The target is a bacterial HTH-type transcriptional regulator: MTSVNYPLLEEFQAKTVQEFSKTLEMFGLTSGDARLFIILYIHPFPMTLDDMSKASGKSKTSMSTGIRSLLEQGLVERVWVKGKRKDFYQANKNLYLSFLSSFIEKWIQQADEQKDNLERLQAEMAASNYELVEEGSAEEADLLYEKAEEMKVFQACVTEAFTKILALKEDEVN

The starting design is a 76-residue minibinder: SARERAILRRMRRFEEIRDDLRPYMERLLRRLRRRVRERGDELDAAAVEYVENFSRPFEAVFFLYNISSNLELRSL

Predicted complex (target, then binder):
């Protein structure tokens, strides 16, 4: 489907690509790679470089570079179409297993490290209570302790949610 | 099919996790922002920034999960 014949659909598609691209850029993709991935995602069938070039309005050379990058990152896959001489590409059907799970695991690790750091800080404040009283800062240190506790609770909630998300891949029927 | 039903069940469980966590994050942000307004506490302002920086990647995870699930369903 070419967007030239359907100007309102073209507008909606462009806005969709823009919004979804912002999300993918949070995972470290370049703007160009994010836009190309979303084009492949919303297109109902595998695409050739020519199809991508038409949909993006960019050269086939630019699409070739972008598709290699997306292949390397595990976001797209090459599809073999029997009897066709051209390469076809589509969004990776196993995106959750190959890309998203790794990202979630990194987030959990970082959250646990931050929680551990806050616990060490709280332990140091507790161990230094006498000195904090002597210098007249114990009340302010108690407030800091409570703020650290609040953030630890937040980190625990995020970690629990992401851990539950990772566990969902084991619920598949086989 | 049994595979299709399993994917849809997994999507519902995912949505339940999102629906549990999102209101908690919103309530926490509301509480922190109130303290900033009432007390002008810079640590609370930094905490708002910190929680907001988790909120965006958190929503992006749900977005990508939906993409992955839709691709899986389409392949059946």
């Amino acid at each position: 489907m070419t967007s030239v014949n359907y100007p309102l659909l073209e507008e909606f598609q462009a806005k969709t690509v823009q919004e979804f691209s912002k999300t993918l850029e949070m995972f470290g993709l370049t703007s160009g790679d994010a836009r190309l991935f979303i084009i492949l995602y919303i297109h109902p069938f595998p695409m050739t470089l020519d199809d991508m070039s038409k949909a993006s309005g960019k050269s086939k050379t630019s699409m070739s570079t972008g598709i290699r990058s997306l292949l390397e990152q595990g976001l797209v896959e090459r599809v073999w179409v029997k009897g066709k001489r051209k390469d076809f590409y589509q969004a990776n059907k196993n995106l959750y297993l190959s890309f998203l799970s790794s990202f979630i695991e990194k987030w959990i690790q970082q959250a646990d490290e931050q929680k551990d750091n806050l616990e060490r800080l709280q332990a140091e404040m507790a161990a230094s209570n006498y000195e904090l009283v002597e210098e007249g800062s114990a009340e302010e240190a108690d407030l800091l302790y409570e703020k650290a506790e609040e953030m630890k609770v937040f980190q625990a909630c995020v970690t629990e949610a992401f851990t539950k998300i990772l566990a969902l891949k084991e619920d598949e029927v086989n | 099919s049994a595979r299709e039903r399993a994917i849809l069940r997994r999507m519902r469980r995912f949505e339940e996790i999102r629906d549990d966590l999102r209101p908690y994050m919103e309530r926490l942000l509301r509480r922190l922002r109130r303290r900033v307004r009432e007390r002008g506490d810079e640590l609370d302002a930094a905490a708002v920034e910190y929680v907001e920086n988790f909120s965006r990647p958190f929503e992006a995870v749900f977005f990508l999960y939906n993409i992955s699930s839709n691709l899986e369903l389409r392949s059946l």

The site is largely helical and hydrophobic. The binder's first helix lies along the target's Phe154, Ala161, Ile165 and Leu168. After a short loop near the target's charged Lys147 and Glu150, its second helix runs past the target's Trp107, Phe27 and Leu100 to Tyr41. Every structure and binding outcome here is a computer prediction, and none has been measured. Each design is compared with the parent, meaning the best design so far.

Do the substitutions Y24F, A47V and E72Y impair binding? Yes, predicted binding is severely impaired. The binder's Phe24 still lies against the target's Phe154 and Cys157, Val47 still meets the target's Met151, and Tyr72 finds no lasting partner. The binder's Leu28, Val51 and Arg74 each give up an interaction, but these modest changes hardly explain so large a fall.

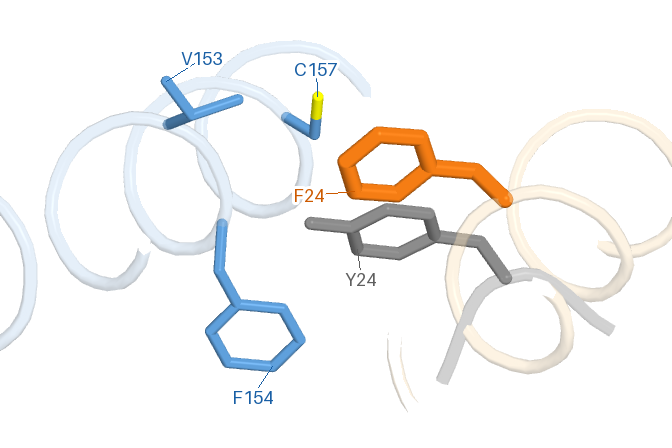
Y24F beside the target's Val153, Phe154 and Cys157, with the old side chain gray, the new one orange and target residues blue. These views use one predicted model apiece and draw its polar contacts as dashes; the description keeps to bonds found in a majority of the models.

Should we expect F14N, I17F, N70L and L71K to boost binding? No, expect a steep decline, with no reliable placement of the binder. In the parent, Phe14 and Ile17 cover the target's Ile165, while Asn70 hydrogen-bonds to the target's Tyr41 and Leu71 leans on it. Polar groups at hydrophobic positions and the loss of a hydrogen-bonding group are plausible costs, though we cannot separate them.

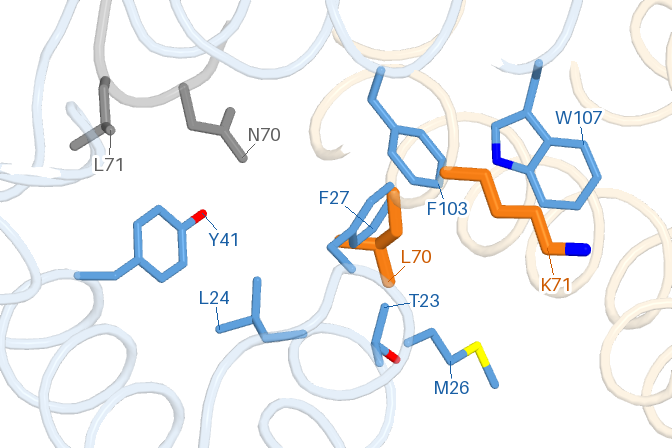
L71K and N70L laid onto the parent's pose, with target residues including Phe27, Tyr41 and Trp107.

Suppose I claim that A47M with L64M makes a better binder: do you agree? You should disagree, as the two are predicted to be about equal. The binder's Met47 reaches beyond the target's Met151 to Lys147 and Glu150. At binder position 64, methionine keeps the target's Leu24, Phe27 and Leu100 and trades Phe99 for Thr23. The binder's Leu28 and Val51 lose some packing, perhaps offsetting the gains, and the parent stays.

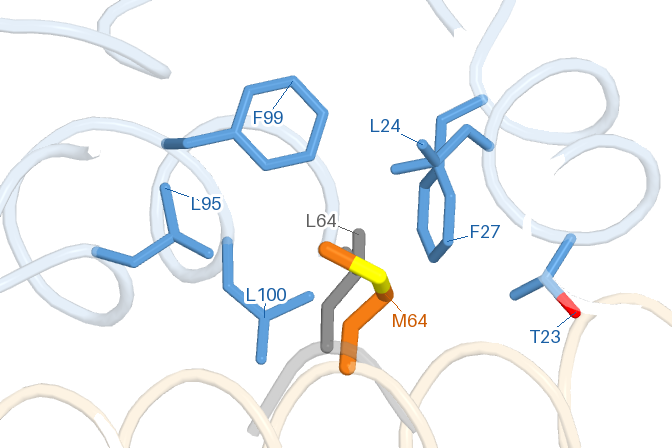
L64M among the target's Thr23, Leu24, Phe27, Leu95, Phe99 and Leu100.

Would dropping the design with R3M, R31A, L64H and I67K mean missing a better binder? No, its predicted binding collapses, and no trustworthy pose emerges. The parent's Arg3 is peripheral, but its Arg31 forms a salt bridge with the target's Glu150. Its Leu64 and Ile67 sit among the target's Phe27, Leu100, Phe37 and Tyr41, nonpolar surroundings that probably offer histidine and lysine little in return for shedding water.

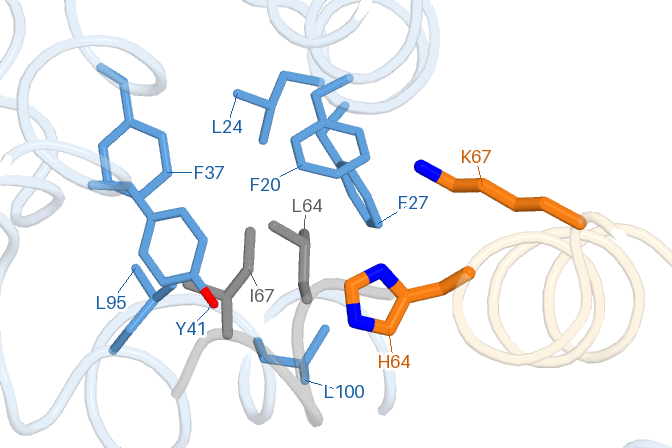
L64H and I67K laid onto the parent's pose near the target's Phe27, Phe37, Tyr41 and Leu100.

Should the design with R3Y, A6W, A47Y and S68M be considered a downgrade? Yes, a large one in the prediction, again without a dependable pose. The parent's Arg3 and Ala6 lie by the target's Val173, its Ala47 meets the target's Met151, and its Ser68 hydrogen-bonds to the backbone of the target's Tyr96. Methionine cannot replace that hydroxyl, and large rings may crowd places that held alanine.

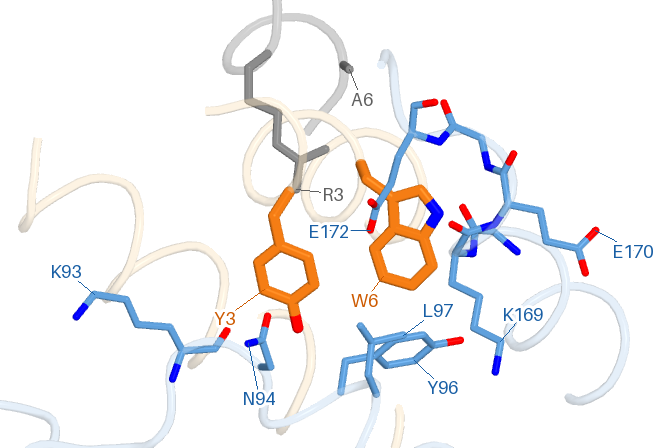
A6W and R3Y laid onto the parent's pose, with target residues including Tyr96, Leu168 and Asp171.

Do L28E, R35Q, Y50D and E72R impair binding? No, predicted binding is left about intact, and the parent stays. The binder's Asp50 keeps only the target's Met151, giving up Phe154 and the hydrogen bonds to Gln114 and Gln155. The binder's Glu28 retains only the target's Phe154, and Gln35 exchanges a salt bridge with the target's Glu150 for a hydrogen bond to Lys147. New salt bridges, from the binder's Arg72 and Arg10 to the target's Glu170 and Asp171, may compensate.

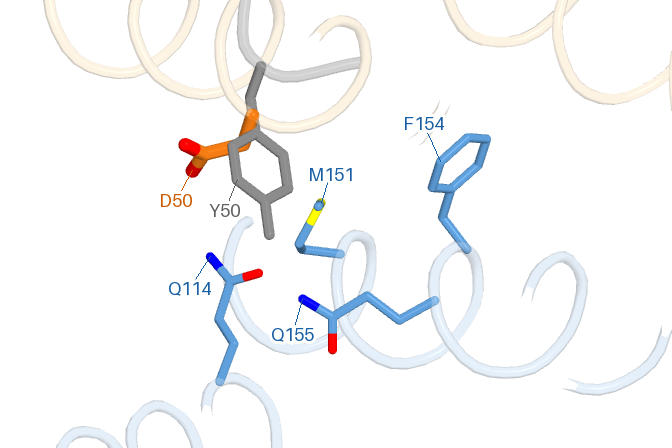
Y50D beside the target's Gln114, Met151, Phe154 and Gln155.

Should we expect a boost from M11R, A47M, L64M and E72Q? Yes, a boost is predicted, and this design becomes the parent. The binder's Met47 again spans the target's Lys147, Glu150 and Met151, and Met64 keeps the partners leucine had. Yet the methionines alone made no difference earlier, which points to the other substitutions or to the combination. The contacts do not explain it: the binder's Arg11 has no stable partner, and Gln72 only grazes the target's Lys93 and Asn94.

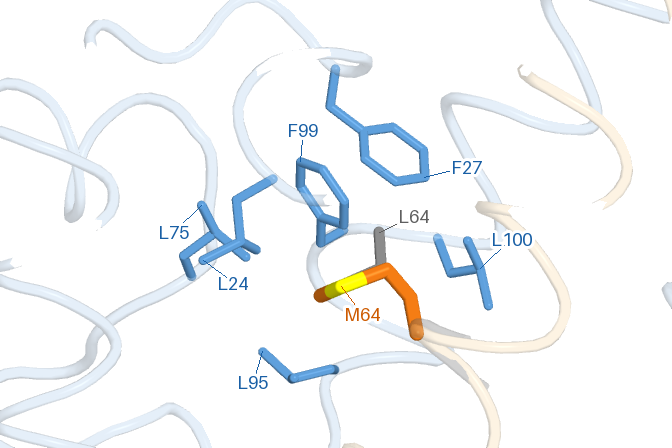
L64M with the target's Leu24, Phe27, Leu75, Leu95, Phe99 and Leu100.

Would you agree with the claim that D41Y and A60M make a better binder? You should not, since the design is predicted to bind worse. In the binder's loop, tyrosine gives up the salt bridge to the target's Lys147 and merely brushes Leu143. The binder's Met60, though larger than alanine, keeps the target's Phe27 but loses Met26. Either the missing charge or a poorer fit could be responsible.

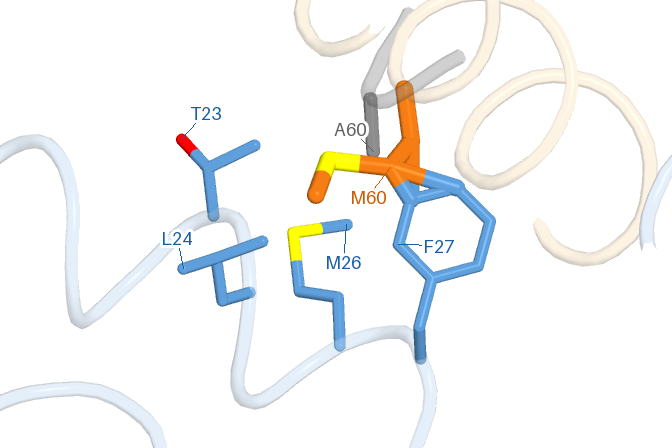
A60M near the target's Thr23, Leu24, Met26 and Phe27.

If we set aside I17V, D44E, F63A and R74Q, do we miss a better binder? No, predicted binding declines sharply. The binder's Val17 keeps the target's Ala161, Lys164 and Ile165, and Glu44 preserves the salt bridge to the target's Lys147. The likelier costs lie further along the second helix, where Ala63 no longer reaches the target's Phe20 and Thr23, and Gln74 loses the hydrogen bond to the backbone of the target's Tyr41.

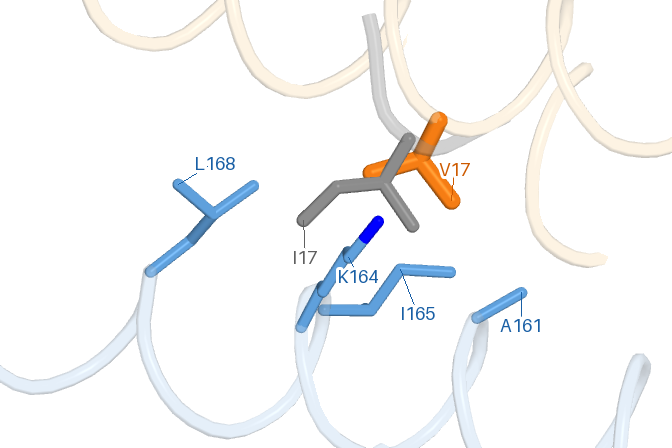
I17V beside the target's Ala161, Lys164, Ile165 and Leu168.

Is the design with P57Y and N70D a downgrade? No, it is a predicted upgrade and becomes the parent. Proline at binder position 57 touched the target's Trp107, whereas tyrosine also reaches Phe27. An aromatic ring suits such neighbours, and removing a proline may steady the helix. The binder's Asp70 keeps the hydrogen bond to the target's Tyr41 and now rests against it too, so both substitutions may contribute.

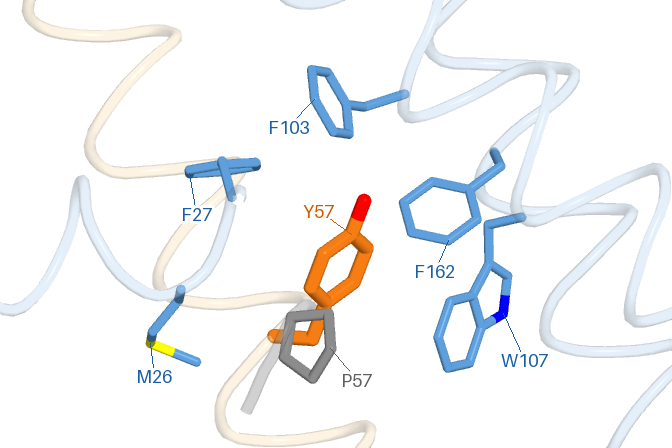
P57Y among the target's Met26, Phe27, Phe103, Trp107 and Phe162.

Do L21F, F54I and I67L impair binding? Yes, the prediction is for weaker binding. The binder's Phe21 engages the target's Cys157, Val158 and Ala161 more fully than leucine did. However, the binder's Ile54 lets go of the target's Phe162, and Leu67 keeps the target's Tyr41 while losing Phe37 and Leu95. All three remain hydrophobic, so side-chain shape probably matters.

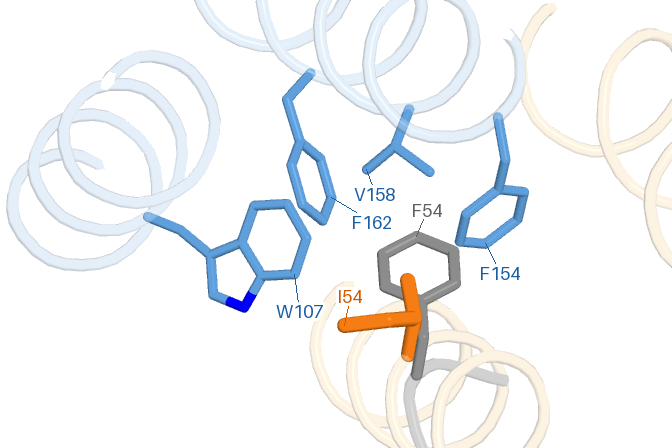
F54I beside the target's Trp107, Phe154, Val158 and Phe162.

Should we expect F63A and I67K to boost binding? No, expect a decline. The binder's Ala63 again loses the target's Phe20 and Thr23, while Lys67 leaves the target's Phe37, Tyr41 and Leu95 for Ile42. The binder shifts, pulling its Tyr57 off the target's Trp107 and its Ala60 and Val61 off the target's Phe27. The original hydrophobic pair appears to help hold the helix in place.

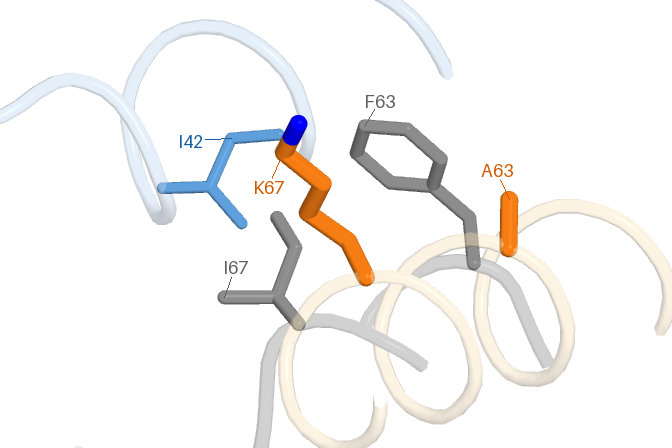
I67K and F63A near the target's Ile42, with the parent laid onto the new pose.

I claim that L32A with F58M binds better than the parent: agree or disagree? Disagree, because it is predicted to bind worse. The binder's Leu32 only skimmed the target's Glu150, so alanine gives up little there. The binder's Phe58, though, lay against the target's Phe162 and Ile165, and methionine holds neither. The first helix also loses contacts, suggesting that these residues help seat it.

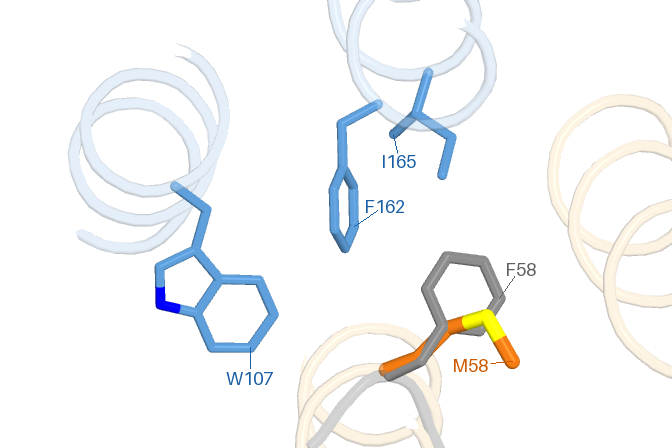
F58M near the target's Trp107, Phe162 and Ile165.

Would leaving out E15R, R39S and F54L mean missing a better binder? Yes, this design is predicted to bind better, and it becomes the parent. Binder positions 15 and 39 have no lasting target contact before or after. The binder's Leu54 holds the target's Trp107, Phe154 and Val158 but loses Phe162, just as isoleucine did, while Leu21 gains the target's Val158. Leucine generally suits a helix better than isoleucine, but the contacts alone do not account for the gain.

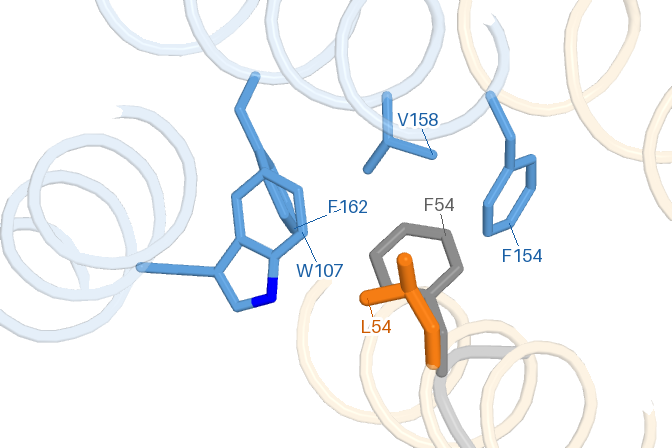
F54L beside the target's Trp107, Phe154, Val158 and Phe162.

Should L28Y with D41E count as a downgrade? No, it is modelled as essentially a lateral move, so the parent stays. The binder's Tyr28 keeps the target's Glu150 and Phe154 and adds a hydrogen bond to Glu150, while the binder's Arg31 loses its salt bridge to that same residue. The binder's Glu41 still pairs with the target's Lys147, suggesting that either acid serves.

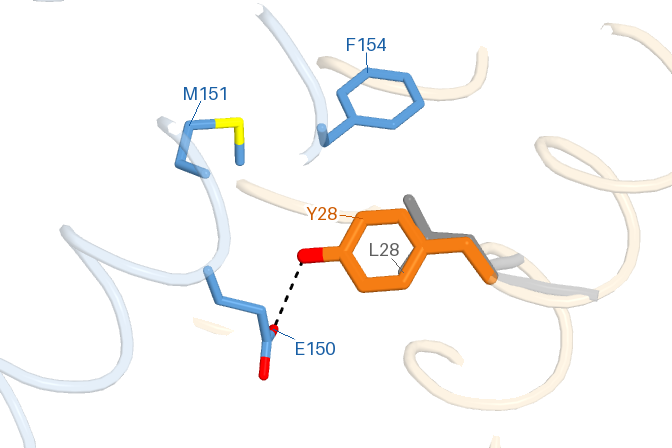
L28Y beside the target's Glu150, Met151 and Phe154.

Do R35Y and Y57I impair binding? Yes, predicted binding is impaired. The binder's Tyr35 forfeits the salt bridge to the target's Glu150, and Ile57 exchanges the target's Phe27, Trp107 and Phe162 for Phe103 alone. An earlier design lost that salt bridge without a net penalty, which makes the missing ring at position 57 the stronger suspect.

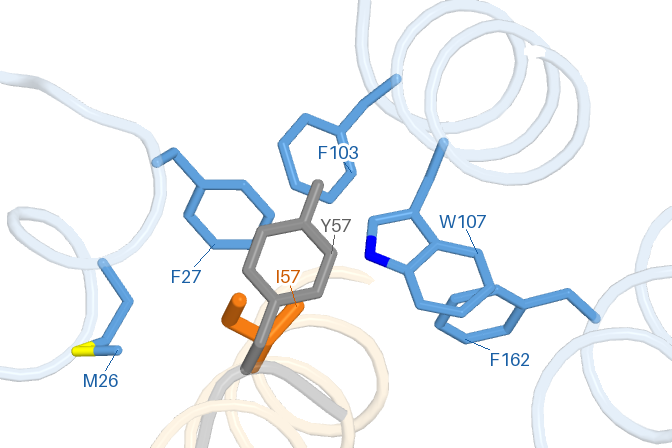
Y57I among the target's Met26, Phe27, Phe103, Trp107 and Phe162.

Should we expect a boost from R13K, M47L, A60N and R74E? No, expect a large decline. The binder's Lys13 still meets the target's Leu168, but the pose changes. The binder's Leu47 keeps the target's Met151 and trades Lys147 and Glu150 for Phe20, Asn60 leaves the target's Met26 and Phe27 for Ser31, and Glu74 loses the target's Tyr41. A polar amide probably fits poorly where alanine lay, and glutamate cannot donate arginine's hydrogen bond.

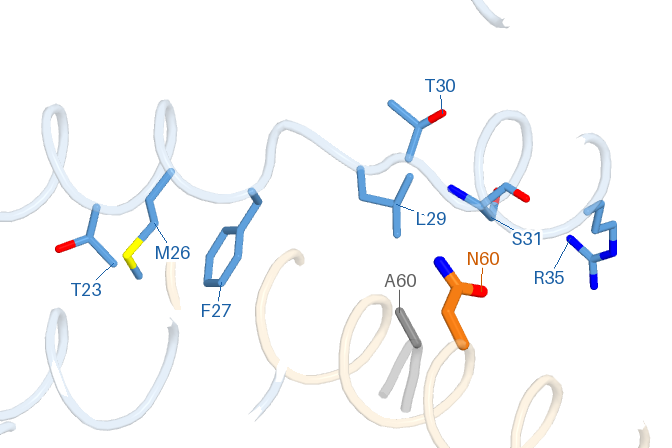
A60N with target residues including Met26, Phe27 and Ser31.

Would you accept the claim that R56K, A60S and L71E make a better binder? You should not, as predicted binding is far worse. The binder's Lys56 loses a faint contact with the target's Met26. The binder's Ser60 leaves the target's Met26 and Phe27, and Glu71 abandons the target's Tyr41, Ala91 and Leu95, only skimming Lys93. The binder slides out of position, plausibly because polar groups now face hydrophobic surface.

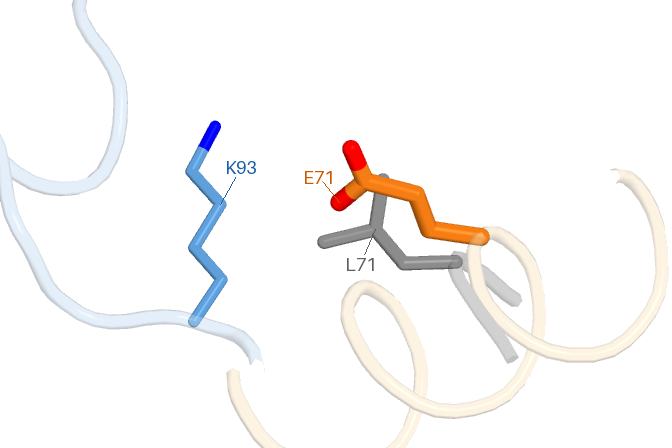
L71E near the target's Lys93, with the parent laid onto the new pose.

The best design overall carries M11R, E15R, R39S, A47M, F54L, P57Y, L64M, N70D and E72Q. It is predicted to bind far better than the start, with a confidently modelled interface.

Its sequence is: SARERAILRRRRRFREIRDDLRPYMERLLRRLRRRVRESGDELDAAMVEYVENLSRYFEAVFFMYNISSDLQLRSL

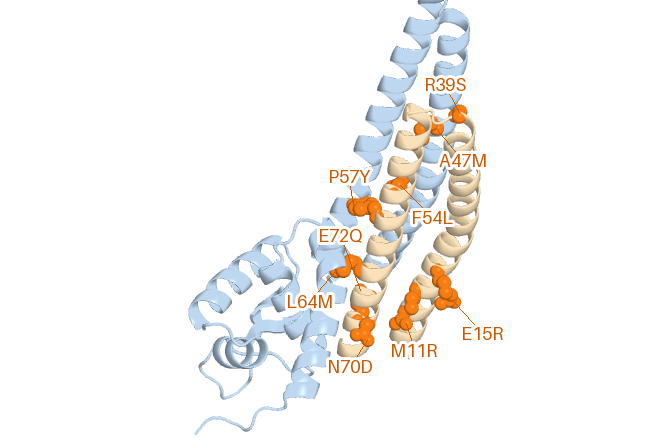
The final complex, with the target pale blue, the binder pale orange and the side chains that differ from the start as orange spheres.

So what does this target want? Remembering that substitutions came in groups, the predictions favor a continuous hydrophobic face on the binder's second helix. Leu54, Tyr57 and Phe58 cover the target's Trp107 and Phe162 region, with rings preferred at 57 and 58. A small, nonpolar Ala60, together with Val61 and Met64, meets the target's Phe27, and Phe63 covers the target's Phe20. Around the target's Tyr41, the predictions favor hydrophobic Ile67 and Leu71 and hydrogen bonds from Asp70 and Arg74, with the binder's Ser68 bonding to the target's backbone nearby.

On the binder's first helix, they favor keeping Phe14, Ile17, Leu21 and Tyr24 against the target's Phe154 to Ile165 stretch. Near the loop, acids at binder positions 41 and 44 complement the target's Lys147, and Met47 fits beside them, while positions 28 and 50 appear more forgiving. The predictions weigh against charge at binder positions 67 and 71, polar or larger side chains at 60, alanine at 63, and the loss of arginine at 74.